# A helical minibinder for archaeal ribosomal protein L22

A proline sat in a short loop of the target, just beyond a helix, with glutamates on either side of it. Together with a nearby strand and the acidic N-terminal tail, it formed the site for our minibinder on the archaeal 60S ribosomal protein L22. Plausible as they may seem, all the structures and binding effects here were computed, and none was measured.

The target: MSENDTKELTIEVKDLSIEKEQHVDDLLRFLEEQLPQIEISRSGNEIGVVMPQQMSIRAIKLRIKKFLHRKNLTDKFRPISYKTANNQGYMIKEKRTLELTYY

The starting binder: SLRREELRALRRIRIRREYVRMLEARLRNSPSLSGERRALIRRVIRRMKEKIARDERLVRRLRRLMRLHGGGEDNQ

Here is the predicted structure of the unmutated complex.
Amino acid sequence: MSENDTKELTIEVKDLSIEKEQHVDDLLRFLEEQLPQIEISRSGNEIGVVMPQQMSIRAIKLRIKKFLHRKNLTDKFRPISYKTANNQGYMIKEKRTLELTYY
Amino acid sequence: SLRREELRALRRIRIRREYVRMLEARLRNSPSLSGERRALIRRVIRRMKEKIARDERLVRRLRRLMRLHGGGEDNQ
Repeated sequence: MSENDTKELTIEVKDLSIEKEQHVDDLLRFLEEQLPQIEISRSGNEIGVVMPQQMSIRAIKLRIKKFLHRKNLTDKFRPISYKTANNQGYMIKEKRTLELTYY
Repeated sequence: SLRREELRALRRIRIRREYVRMLEARLRNSPSLSGERRALIRRVIRRMKEKIARDERLVRRLRRLMRLHGGGEDNQ
């Protein structure tokens, strides 16, 4: 693909929306502010992102981490990478294993 | 502050304008793009232009507000 093309990814936000729906709206605004070159839209529990081909998808991960830090949510959530044949992106998943790893 | 908000809006405008130029060049220079890809790129261009226009209106509003508050560099 050429440098001037686009690519797509998905951010799955089910866990985040269950915690508080407003967090998802805040994340959308934050990503738009931080990365003016992306186009984002929400469909249910998925955020679709269209971005420049040359932009690293890790830039999205970093902004999700920054968002969680600013909202004091890093103790509850983290972004997890995923990739399928037809899709790639991140899931913002609850840290369900905190109780299992606490010794 | 109003001044910091203005500067952030101007930055977004600059970045989005550059990206629109790049995407428009992509459409001109790539005859082999599928119709689906071309439609996606056109949609992104349209949405970026809408956001540029929104931020241009915001900048005008912020400048007016800063003038009403005495024209200092950092109006509250």

The binder presented two helices. The first lay against the target's P36, Q37 and tail, while the second reached its D5, T6, E8 and E39. A script chose each step's mutations and applied them to the reference, meaning the best design so far. Mutations always refer to the binder.

## The acidic patches

Swapping in R16->K/R37->K left a weaker predicted binder. In helix 1, K16 still rested on the target's P36 but lost arginine's hydrogen bond to that backbone. In helix 2, K37 kept the links to target D5 and T6 but dropped the salt bridge to E8. Lysine offers fewer hydrogen-bonding directions than arginine, which may have mattered at either position.

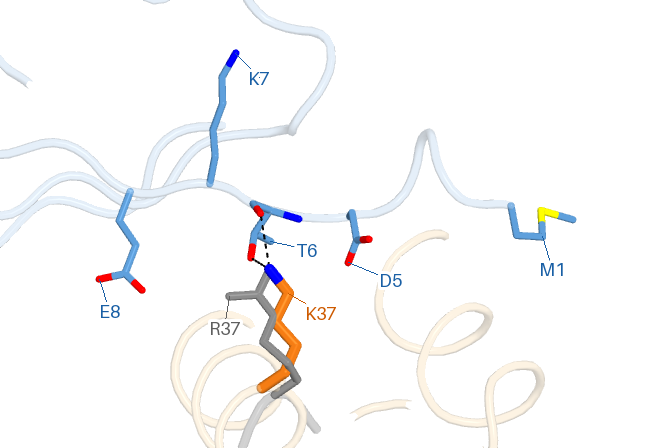
R37->K beside target D5, T6 and E8, with the old side chain gray, the new one orange and the target blue. The close-ups each come from a single predicted structure, whose polar contacts are dashed; the text goes by what most predictions agree on, which may be fewer bonds.

The predicted verdict on R37->Q/M48->V was much worse binding. No reliable complex emerged. The pair removed the charge facing target D5 and E8 and shortened the helix 2 side chain lying across target Q37, I38 and E39, so neither mutation could be blamed alone.

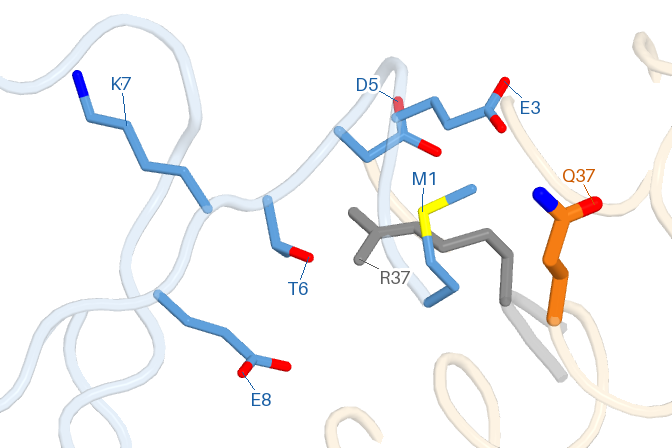
R37->Q near target D5, T6 and E8.

In the R47->W variant, the modelled hold on the target was far weaker. R47, in helix 2, had leaned on the target's E39 and formed a salt bridge with it. The variant could not be placed with confidence, perhaps because a large, rigid indole fitted poorly against that carboxylate.

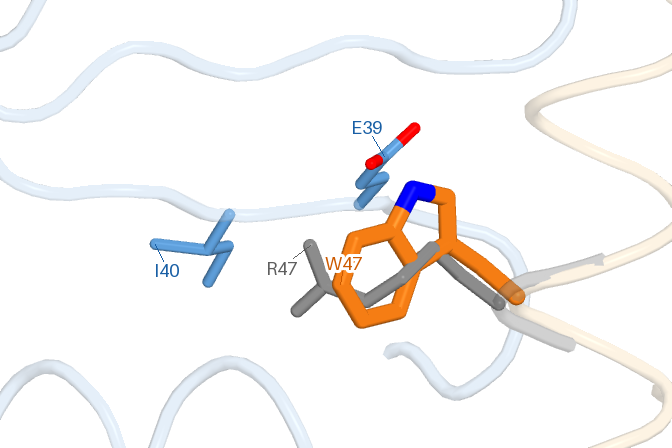
R47->W near target E39 and I40.

## The middle of the two helices

With Y19->W, the computed interaction gained strength over the reference. This helix 1 tryptophan covered the target's Q37 and P52, as tyrosine had, and the binder's R16 added a hydrogen bond to the backbone of target E32. The broader ring probably made better use of that surface. W19 was carried forward.

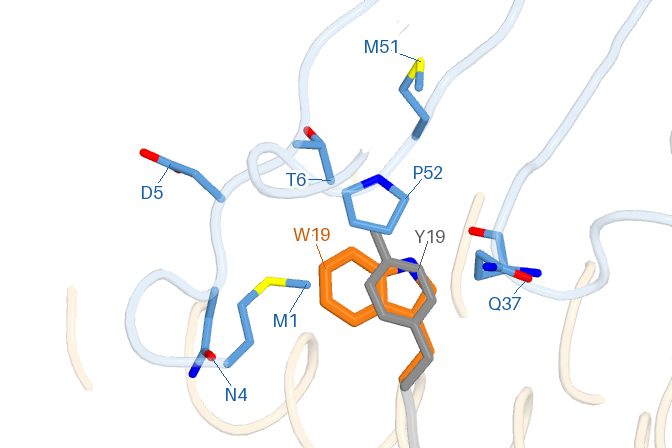
Y19->W among target T6, Q37 and P52.

Swapping in R37->Y left an about equally good binder in the prediction. Tyrosine gave up the salt bridge to target E8, but kept hydrogen bonds to T6, reached the D5 backbone and lay against N4. Meanwhile the binder's M22 and R26 came away from N4. Gains and losses seemed to cancel, and the reference stayed.

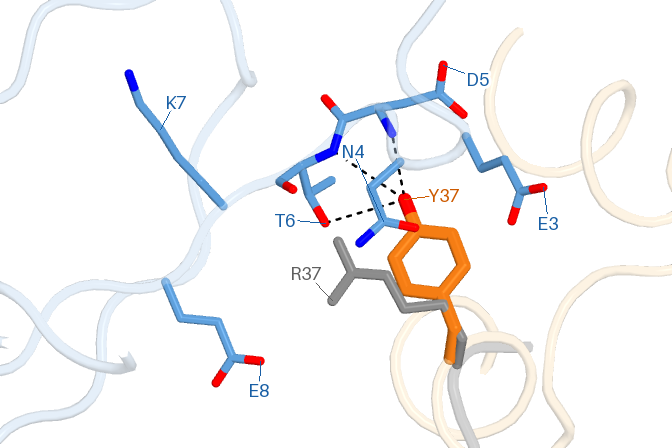
R37->Y beside target N4, D5, T6 and E8.

For V44->L, the computed verdict was a large loss. Leucine, in helix 2, touched the same target residues as valine, E39 and V50. The binder's M22 and R26 lost target N4, while its K51 and R54 gained contacts with E32. Since N4 had also been released harmlessly in the previous step, the contacts did not explain the drop.

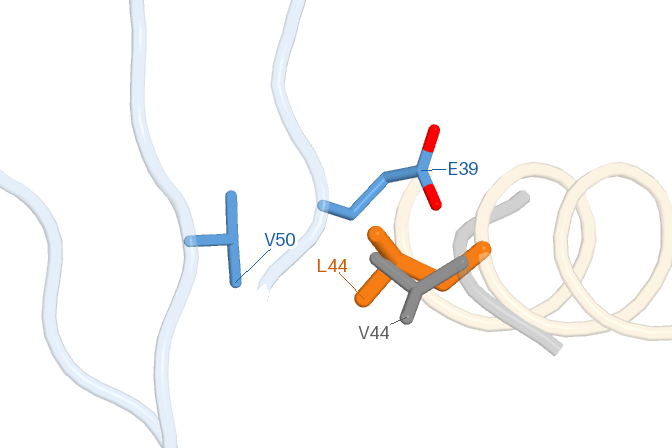
V44->L facing target E39 and V50.

The V44->T variant had a weaker predicted hold. Threonine stayed against target E39 but left V50, and the binder's R47 lost its salt bridge to E39. A hydroxyl in place of a methyl may have been a poor match for the nonpolar V50. Valine remained.

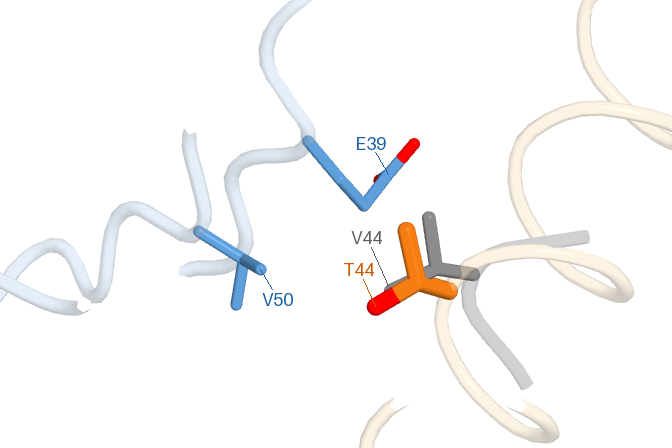
V44->T facing target E39 and V50.

## The N-terminal tail and its neighbours

The interaction made by M22->Y/R37->Y was predicted to be stronger than the reference's. In helix 1, position 22 moved from target N4 to D5, where tyrosine both packed and hydrogen-bonded. Y37 also bonded to D5 and lay against target E3, while the binder's R26 reached the S2 backbone and its L33 met E3.

Tyrosine can offer an acidic tail both a flat surface and a hydroxyl. Because R37->Y alone had been neutral, the gain probably needed Y22, by itself or in partnership. Both tyrosines joined the reference.

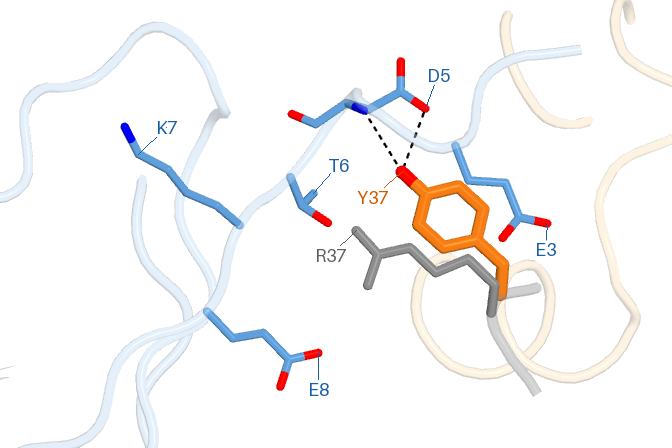
R37->Y beside target E3, D5 and T6.

Introducing R11->K/Y37->S left a weaker predicted binder. R11, in helix 1, had only grazed target P36, and lysine made no lasting contact. Serine kept none of tyrosine's contacts with target E3 and D5, and the binder's L33 lost E3 too. The short serine was the likelier cause, though it was not tested alone.

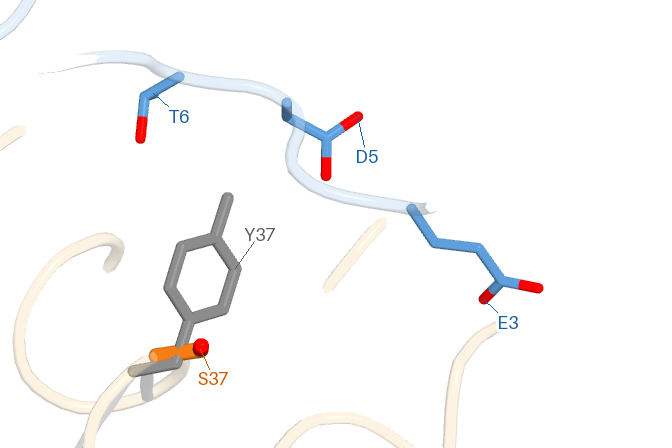
Y37->S near target E3, D5 and T6.

On L23->Y/L40->F, the modelled verdict was much poorer binding. Both leucines, one in each helix, had only brushed the target. Y23 now pressed on target T6 and F40 on V50, while the binder's R26 lost the S2 backbone. The added bulk may have displaced the tail, but the contacts alone did not account for so large a loss.

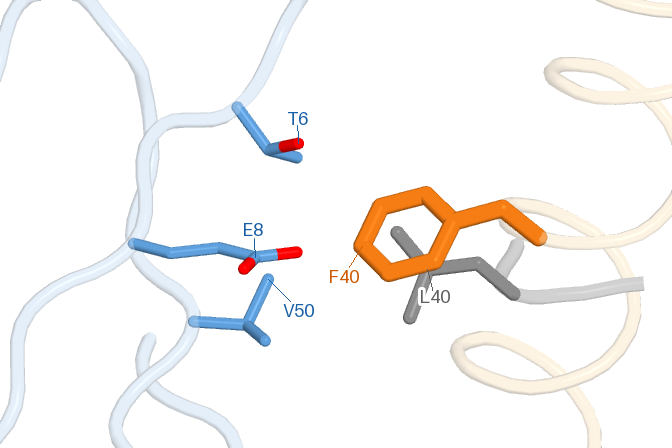
L40->F near target T6, E8 and V50.

## The proline loop and the tail

In the R16->I/L23->K variant, the predicted hold was far weaker. There was no trustworthy bound structure to inspect. Isoleucine could not supply R16's hydrogen bonds to the backbone of target E32 and P36, a plausible cost, although the new lysine near target D5 could also have contributed.

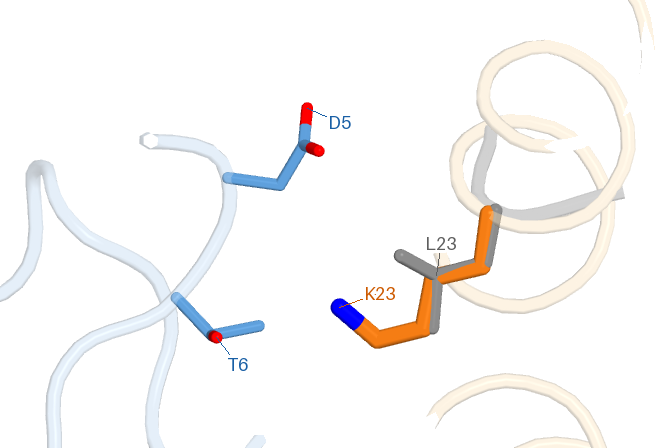
L23->K near target D5 and T6, with the variant laid onto the earlier design's pose.

With R16->H/Y22->K, the computed interaction lost a great deal of strength. Again the binder's position was uncertain. Histidine probably lacked arginine's reach to the target backbone, and lysine removed the ring lying on target D5. An extra positive charge facing the acidic tail did not rescue the pair.

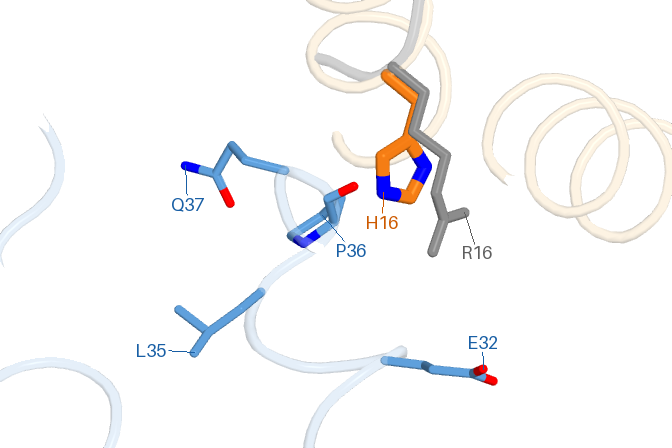
R16->H near target E32, P36 and Q37, with the variant laid onto the earlier design's pose.

Swapping in R12->Y/P31->K was predicted to weaken the binder. Y12, in helix 1, kept arginine's packing on target E33 and P36 and added a bond to the E33 backbone. However, the binder's R16 lost target E32, its R26 traded S2 for E3, and its L33 left E3. Position 31 made no stable contact either way, but removing a proline might have loosened the binder's loop.

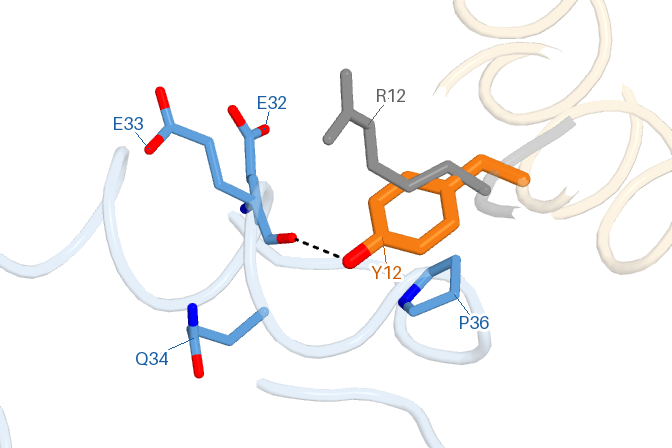
R12->Y beside target E33 and P36.

The predicted verdict for Y37->W/R47->Q was far worse binding. Tryptophan shifted toward target S2, still touching D5 but without tyrosine's hydrogen bonds to it, and the binder's R26 and L33 lost their S2 and E3 contacts. Glutamine rested on target E39 with no salt bridge. Polar interactions thus suffered at both positions, and their shares could not be separated.

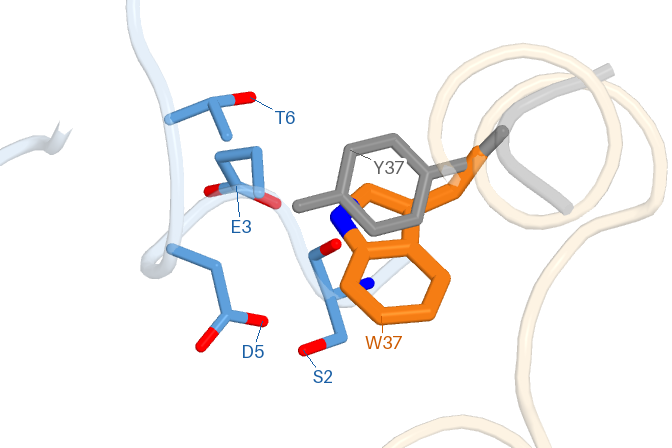
Y37->W beside target S2, E3 and D5.

The modelled hold of the R16->Y variant was much weaker. Tyrosine still packed against target P36, but the hydrogen bonds to the E32 and P36 backbone vanished. The binder's R12 also lost target E33, and its M48 lost Q37. This single mutation suggested that position 16 needed arginine's long reach to backbone carbonyls, in keeping with the lysine, isoleucine and histidine variants.

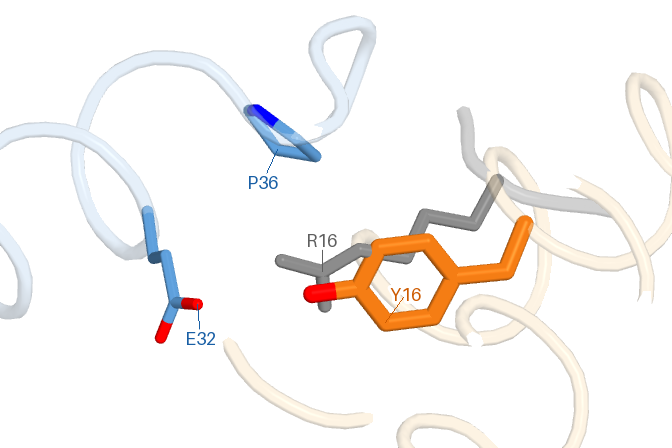
R16->Y beside target E32 and P36.

For Y22->H/Y37->S, the predicted interaction fell below the reference's. Histidine preserved a hydrogen bond to target D5 but not the packing, and serine again had no steady partner. The binder's R26 and L33 lost target S2 and E3. Smaller polar side chains apparently supported the tail less well than the tyrosines.

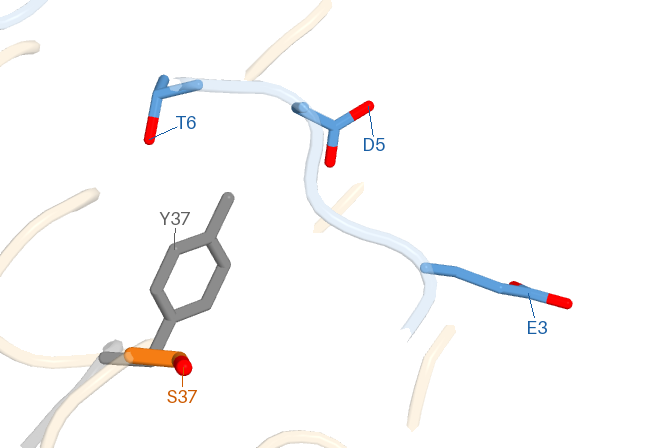
Y37->S near target E3, D5 and T6.

## The strand at E39

Swapping in R47->H left predicted binding about level. Histidine stayed against target E39 and replaced the salt bridge with a hydrogen bond, while the binder's R12 and R54 gained salt bridges to target E33 and E32. A compact donor seemed sufficient here, but the reference kept its arginine.

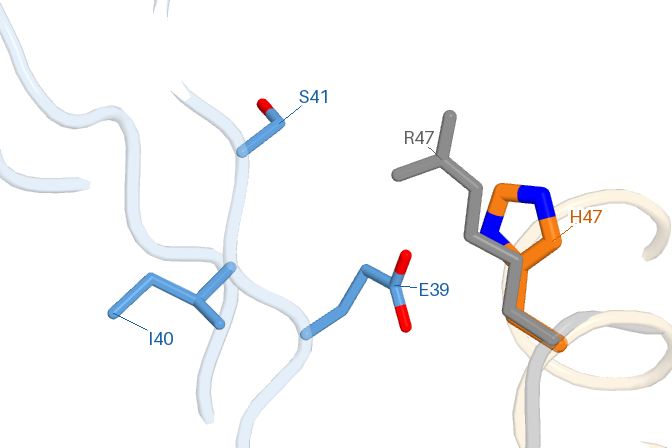
R47->H beside target E39, I40 and S41.

The computed verdict on V44->L/M48->Q was improved binding. Methionine had packed on target Q37 and I38, whereas glutamine hydrogen-bonded to the P36 backbone and to E39. L44 only skimmed target T6 and E39. Elsewhere, the binder's R12 gained a salt bridge to target E33 and its W19 packed on Q37, though its R16 lost E32.

V44->L alone had been very costly in an earlier reference, which pointed to the glutamine amide and its polar partners. Yet Q48 was never tested alone, and the tyrosines had arrived in between. Both mutations were kept.

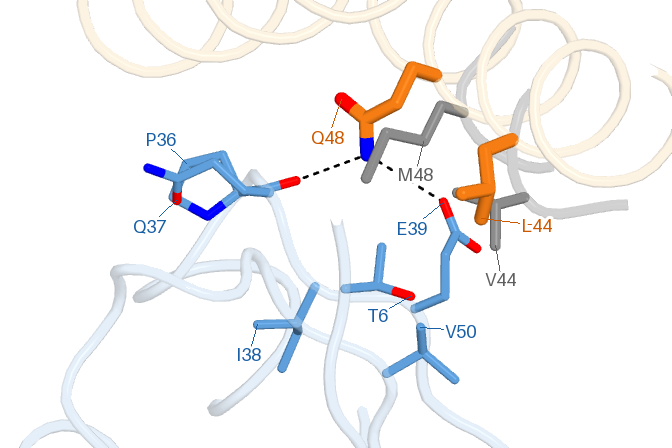
V44->L/M48->Q near target T6, P36, Q37, I38 and E39.

## What the target wanted

The best design overall carried Y19->W/M22->Y/R37->Y/V44->L/M48->Q. Its interface was modelled with confidence, and it was predicted to bind far better than the start.

The final binder: SLRREELRALRRIRIRREWVRYLEARLRNSPSLSGEYRALIRRLIRRQKEKIARDERLVRRLRRLMRLHGGGEDNQ

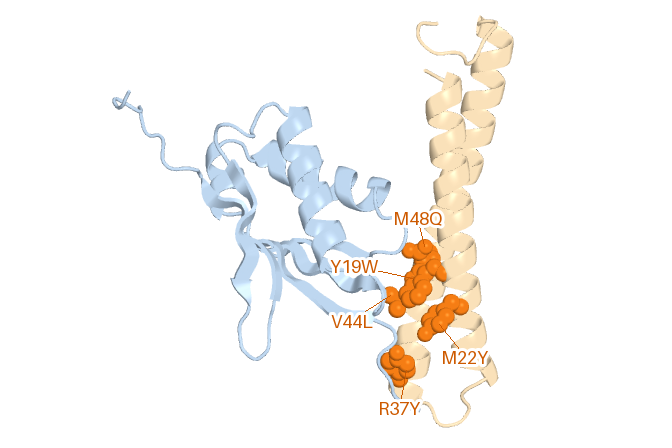
The whole final complex, with the target pale blue, the binder pale orange and the side chains that differ from the start as orange spheres.

Around the target's P36, the predictions favored a binder that both covered the ring and bonded to the backbone. Binder R12 and I15 supplied packing, R16 did both, and Q48 linked that backbone to target E39. A broad aromatic, W19, suited target Q37 and P52.

At the acidic tail, the predictions favored tyrosines at binder positions 22 and 37, bonding to target D5 with support from R26, L33 and S34. Along helix 2, they accepted arginine or histidine at 47 against target E39, with K51 and R54 pairing with target E32.

They argued against replacing R16, placing tryptophan at 47 or threonine at 44, and treating L44 as useful by itself. With less certainty, since these mutations came in pairs, they also disfavored serine or tryptophan at 37, loss of the tyrosine at 22, and aromatic bulk at 23 and 40.